Student: The target is the DUF2750 domain-containing protein from Aquitalea magnusonii.

Target sequence: MILRRIENIFKLDSRLRFDYFIRKVVDFEVVWGLYGTGWAASIVNGEEVIPFWPEEEFARICADGEWKGFSAKAILLDNFLLKWLPGMKRDGRRSAVFPNVDGKAVVVDVDELYDLIVCEKKQYE

Starting minibinder: QVSKNDDGNEGYSWFFVKLDLTLRNGDGREFRFRIHFVNPIDEDDDDEEDIRERVRESYRAAIAAAMAEAGIDDEELLEEILKRYLNQ

Predicted structure:
């Protein structure tokens, strides 16, 4: 049953997974990365990107290939907004939002991601 | 506060590890590892030596994991590979 839900969500195109991500990280107040020797990253077209997932199980399933042996690790949403995104902007890195098992994701500027999350948070006030 | 730029260091600083290794085991089988990850630096408390040690440990751990997956247990090779990455 859980595998069926996960499969269905991974089949959404990257834009729908992006919208899902925004809602869920605000709802859960947590962002998930993969952690092993450090936090998983990749290079896409010469740019350094960091992948993030809205839920632990999605991150865990993507822990294969070059990231085999990495574990899902939680990032508090406040820490993500106050420490992660500002630092990534300063270092010239972008976010790969909710990659699927094929590694497809919306790659977004940290300023845009920050603004969308903050906008979604305001709806819960 | 109007501007985070006045604080200068509100976000994490990061170091990026990029590992691209080709290893050949005793059976002649070749393994290719392309591993990328980031680790945070505490810009308030980390001195240069602490950062250098964390960078070293990050590379060492990644090289050791790659060698283990290839079935290679060779400390001299690990240290040789590590020196090459740290002397860049």

None of these binders has been made or tested, so all structures and binding effects are predictions.

If we introduce Tyr12 to Phe and Arg34 to Gln, should we expect the binder to improve?

Tutor: No, expect a decline, with no reliable pose. Loop residue Tyr12 hydrogen-bonds to target Asn79, and strand residue Arg34 lies against target Glu66. Losing either the hydroxyl or the positive charge could matter. The starting design stays the parent.

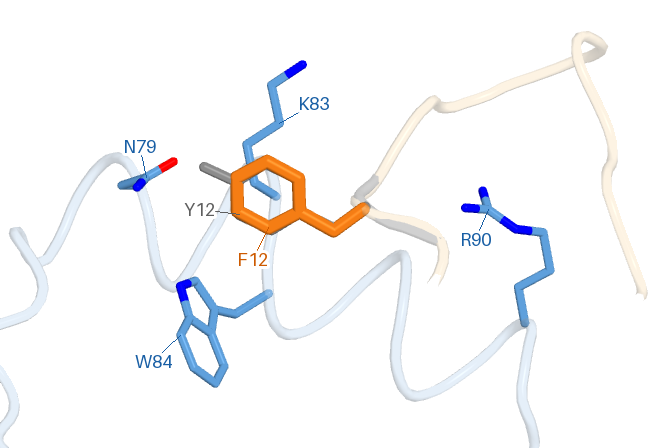
Tyr12 to Phe near target Asn79, Lys83 and Trp84, with the old side chain gray, the new orange and target residues blue. In every panel, a dashed line is a polar contact in that particular model; only those that persist from model to model count as bonds in the text.

Student: Do Ser58 to Asp and Glu69 to Asn cost us anything in binding?

Tutor: Yes, predicted binding falls sharply, and the pose is uncertain. In the parent, these helix residues only graze target Thr37 and Lys68, respectively, so contacts don't explain the loss.

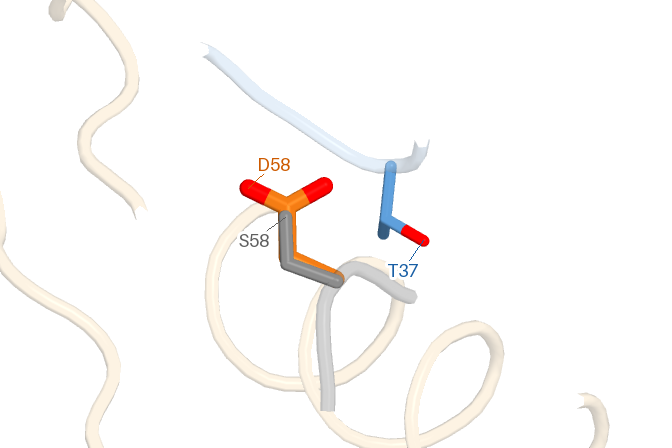
Ser58 to Asp near target Thr37.

Student: Say we engineer in Phe16 to His and Val38 to Leu. Gain, loss, or no real change?

Tutor: A large predicted loss, without a dependable pose. Strand residue Phe16 rests on target Ala41, Ile43, Glu48 and Arg93. Val38 pairs its backbone with target Trp39 and touches Ile50. Histidine is more polar, and leucine may fit poorly where compact, strand-favoring valine sits.

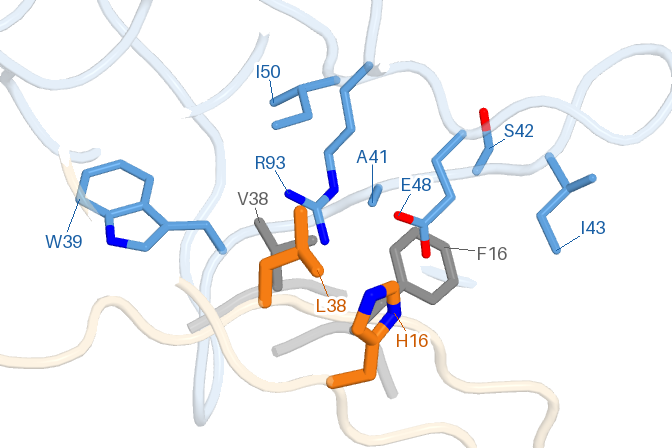
Val38 to Leu and Phe16 to His near target Trp39, Ala41, Ile43 and Ile50.

Student: If we swap in Gly11 to Phe, does the binder hold on any differently?

Tutor: Not really, the prediction is about the same. This loop glycine's backbone hydrogen-bonds to target Arg90. Phenylalanine instead lies across target Lys83, Pro86, Gly87 and Arg90, perhaps an even trade. We keep the parent.

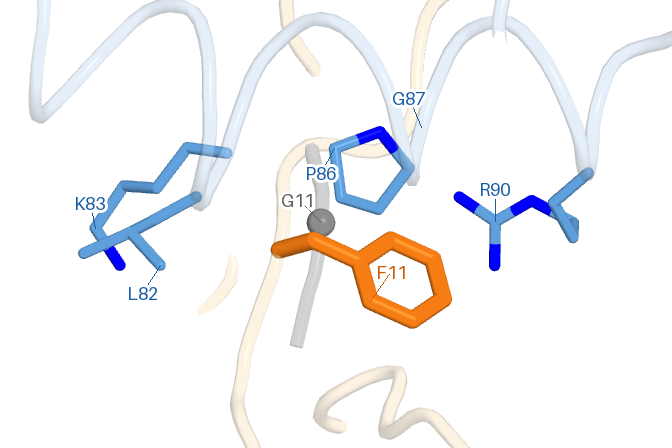
Gly11 to Phe near target Lys83, Pro86, Gly87 and Arg90.

Student: Should we expect Ser13 to Thr to improve things?

Tutor: No, expect no meaningful change. Both of these small hydroxyl-bearing residues hydrogen-bond from the first strand to target Arg90. Serine stays.

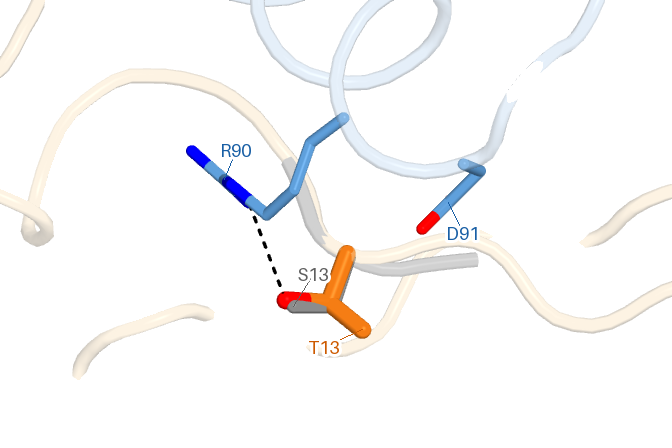
Ser13 to Thr near target Arg90 and Asp91.

Student: Is there a cost to Gly11 to Pro with Phe37 to Trp?

Tutor: Yes, a heavy predicted loss, with no trustworthy pose. Proline restricts the loop where Gly11 bonds to target Arg90. Tryptophan may be too bulky where strand residue Phe37 meets target Thr37 and Gly38. Either could be responsible.

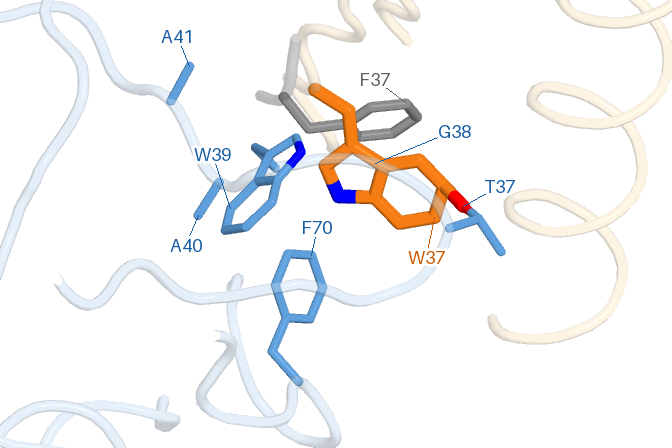
Phe37 to Trp near target Thr37, Gly38 and Phe70.

Student: Say we make Trp14 to Arg and Glu43 to Trp. Gain, loss, or neither?

Tutor: A large predicted loss, and the placement is unclear. Strand residue Trp14 sits against target Trp84 and Gly87, a nonpolar patch that probably suits a charge poorly. Loop residue Glu43 has no lasting target contact, but its mutation could still contribute.

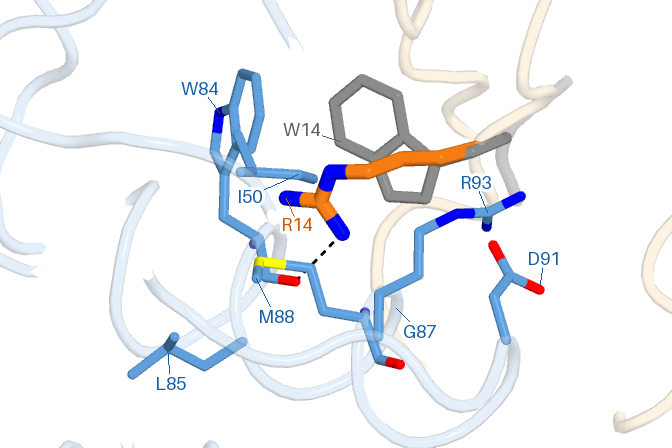
Trp14 to Arg near target Trp84, Gly87 and Met88.

Student: With Trp14 to Phe, does the binder hold on differently?

Tutor: Yes, it is predicted to hold on better. The smaller ring keeps target Trp84 and Gly87 and adds Met88, suggesting a snugger hydrophobic fit. Binder Lys18 also gains a salt bridge to target Glu48, though a few other packing contacts drop away. This becomes the parent.

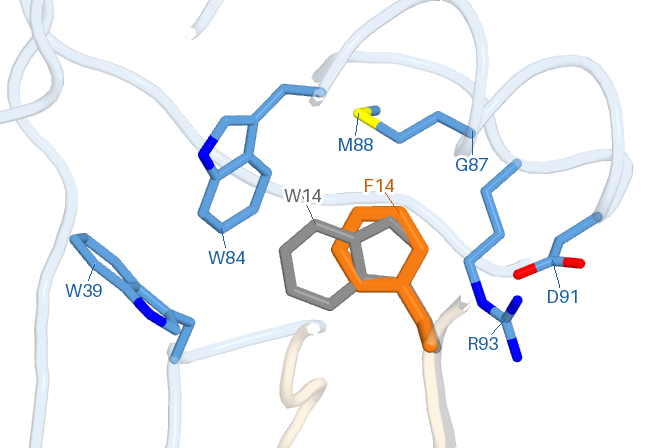
Trp14 to Phe near target Trp84, Gly87 and Met88.

Student: If we introduce Phe14 to Trp and Phe37 to Tyr, should we expect improvement?

Tutor: No, expect a steep decline and no reliable pose. This is simply the starting design, which has a pose, plus Tyr37, so tyrosine is implicated. Its hydroxyl may not fit where Phe37 meets target Thr37, Gly38 and Phe70.

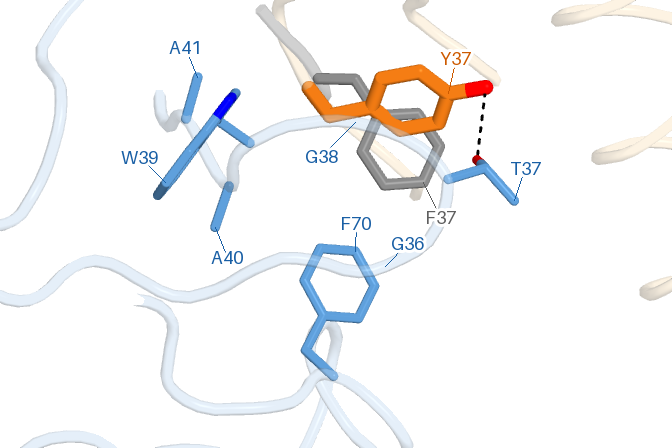
Phe37 to Tyr near target Thr37, Gly38 and Phe70.

Student: Do Glu10 to Asn and Phe16 to Pro cost us anything?

Tutor: No, predicted binding holds. Loop position 10 loses its backbone hydrogen bond to target Arg90, and position 16 now only brushes target Arg93. Binder Phe14 gains a backbone bond to target Asp91, which may compensate. The ring at 16 seems dispensable here, but the parent stays.

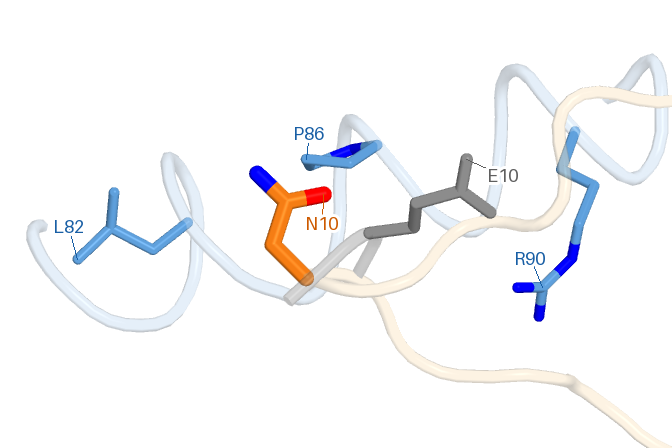
Glu10 to Asn near target Leu82, Pro86 and Arg90.

Student: Say we engineer in Phe37 to Leu and Val38 to Lys. Gain, loss, or no change?

Tutor: A large predicted loss, with the pose in doubt. Lysine would put a charge where Val38 nestles against target Trp39 and Ile50, which is plausibly costly. Leucine also removes the ring beside target Phe70, and the effects can't be separated.

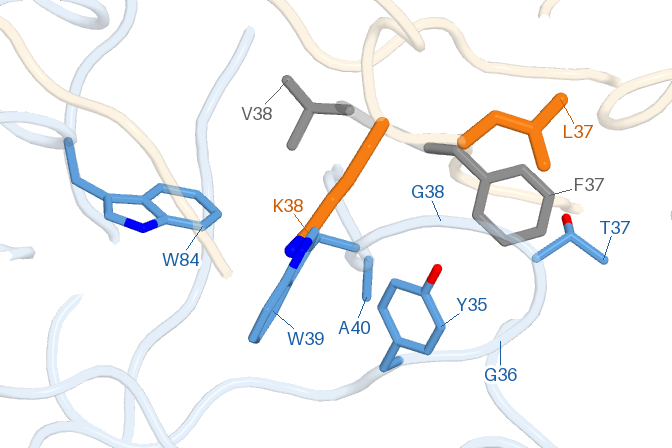
Val38 to Lys and Phe37 to Leu, overlaid on the parent's pose, near target Thr37, Gly38 and Trp39.

Student: If we swap in Phe14 to Trp and Glu43 to Asp, does the hold change?

Tutor: Yes, it is predicted to weaken. Tryptophan gains a backbone bond to target Asp91 but loses Met88, and binder Lys18 loses its salt bridge. Neither acid at 43 contacts the target consistently, so this agrees with the earlier preference for Phe14.

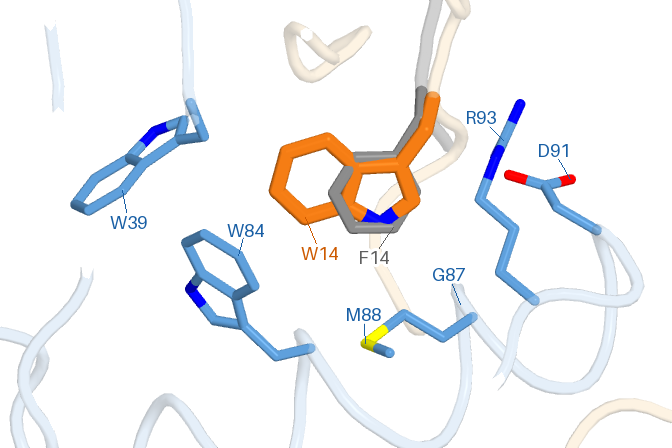
Phe14 to Trp near target Trp84, Met88 and Asp91.

Student: Should we expect Glu10 to Asp to help?

Tutor: No, expect much the same binding. The charge is retained, and the backbone hydrogen bond moves from target Arg90 to Lys83. The parent stays.

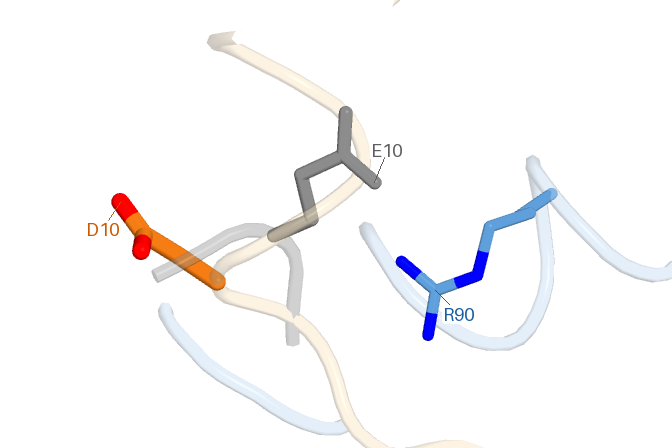
Glu10 to Asp near target Arg90.

Student: Do we lose anything with Glu10 to Asn and His36 to Leu?

Tutor: No, predicted binding improves. Leucine keeps the strand's backbone pairing with target Ala41 and its packing on Ala41 and Ile43, and also reaches Glu48. Asn10 gives up the bond to target Arg90, only skimming it. Leucine's nonpolar fit is the likelier cause, though it isn't isolated. Both mutations enter the parent.

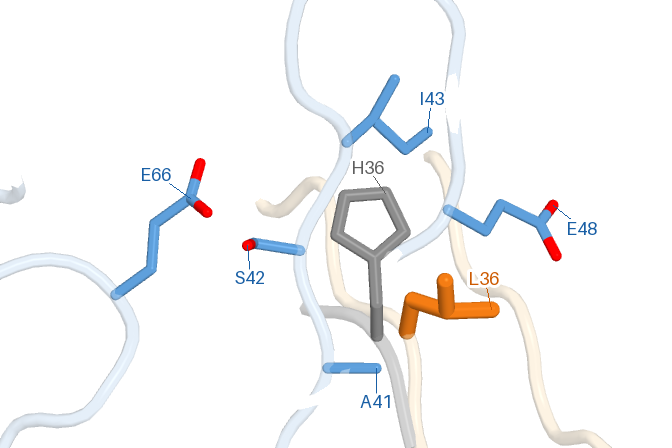
His36 to Leu near target Ala41, Ile43 and Glu48.

Student: Say we make Pro40 to Asn and Ala65 to Ser. Gain, loss, or neither?

Tutor: A large predicted loss, lacking a credible pose. Pro40, on the second strand, rests against target Trp39 and Trp84, and flexible, polar asparagine may be a poor substitute. Helix residue Ala65 hardly reaches target Thr37, but serine could weaken that helix.

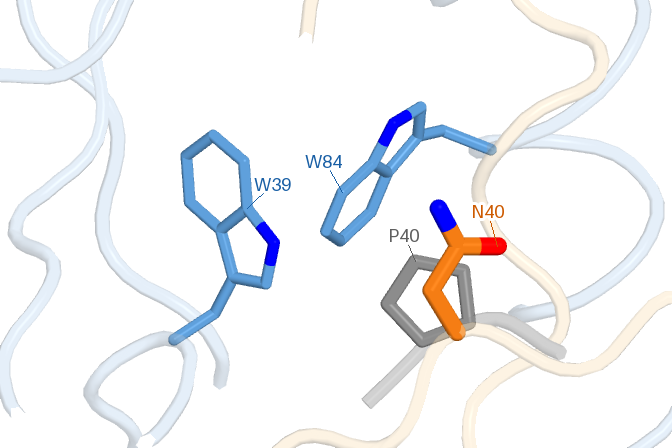
Pro40 to Asn, overlaid on the parent's pose, near target Trp39 and Trp84.

Student: With Gly11 to Phe and Phe37 to Gln, does the binder hold on differently?

Tutor: Yes, the modelled hold is better. Glutamine still lies against target Thr37, Gly38 and Phe70, and adds hydrogen bonds to Thr37 and the Gly38 backbone. Phe11 covers target Lys83, Pro86, Gly87 and Arg90, which glycine only grazes, and binder Asp42 gains a salt bridge to Lys83. Phe11 alone is neutral in the starting design, hinting that glutamine matters, though they may cooperate. Both join the parent.

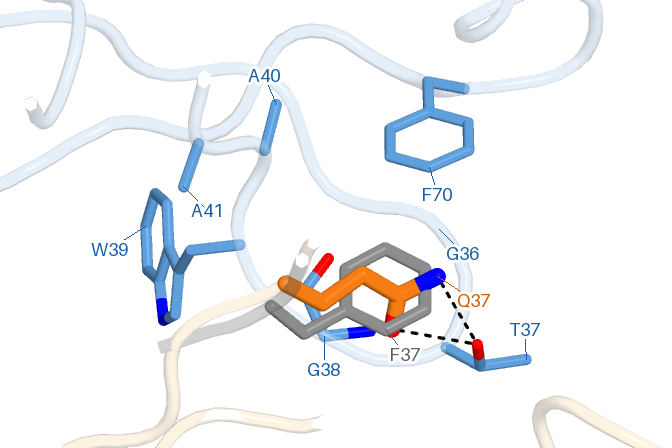
Phe37 to Gln near target Thr37, Gly38 and Phe70.

Student: If we introduce Ser3 to Lys and Ile35 to Leu, should we expect improvement?

Tutor: No, expect no real change. Loop position 3 has no lasting target contact either way. Strand residue Leu35 newly touches target Phe70, without evident benefit, so neither mutation is kept.

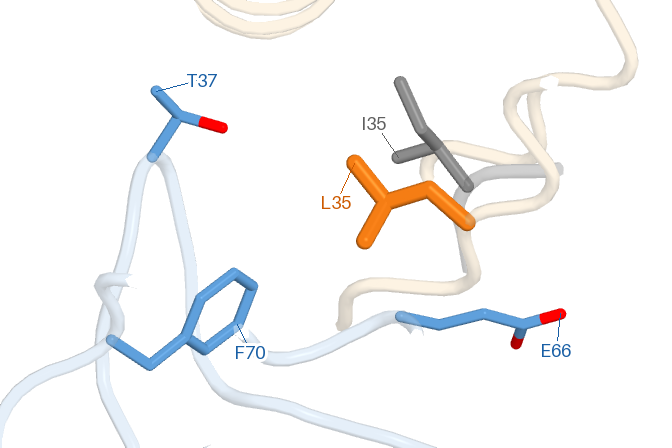
Ile35 to Leu near target Thr37, Glu66 and Phe70.

Student: Which design is best overall?

Tutor: The one carrying Glu10 to Asn, Gly11 to Phe, Trp14 to Phe, His36 to Leu and Phe37 to Gln. It is predicted to bind far better than the start, with a confidently modelled interface.

Final sequence: QVSKNDDGNNFYSFFFVKLDLTLRNGDGREFRFRILQVNPIDEDDDDEEDIRERVRESYRAAIAAAMAEAGIDDEELLEEILKRYLNQ

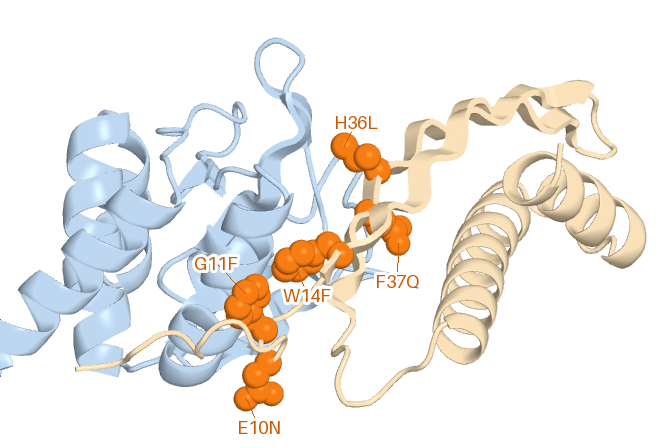
The final complex, with the target pale blue, the binder pale orange and side chains that differ from the start as orange spheres.

Student: What does this target want from a binder?

Tutor: The predictions favor a strand whose positions 36 and 38 pair backbones with target Ala41 and Trp39. The best design has nonpolar leucine and compact valine there, hydrogen-bonding glutamine at 37 beside target Thr37 and Gly38, and proline at 40 against two target tryptophans.

Along the target helix, they favor phenylalanine over tryptophan at 14, against Trp84, Gly87 and Met88. Binder Tyr12 bonds to target Asn79, and Phe11 adds packing. Binder Lys18 and Asp42 form salt bridges with target Glu48 and Lys83. Positions 10 and 13 tolerate similar polar residues.

The predictions argue against larger aromatics at 37, positive charges at 14 or 38, and replacing Tyr12 or Pro40, although these warnings come from paired mutations.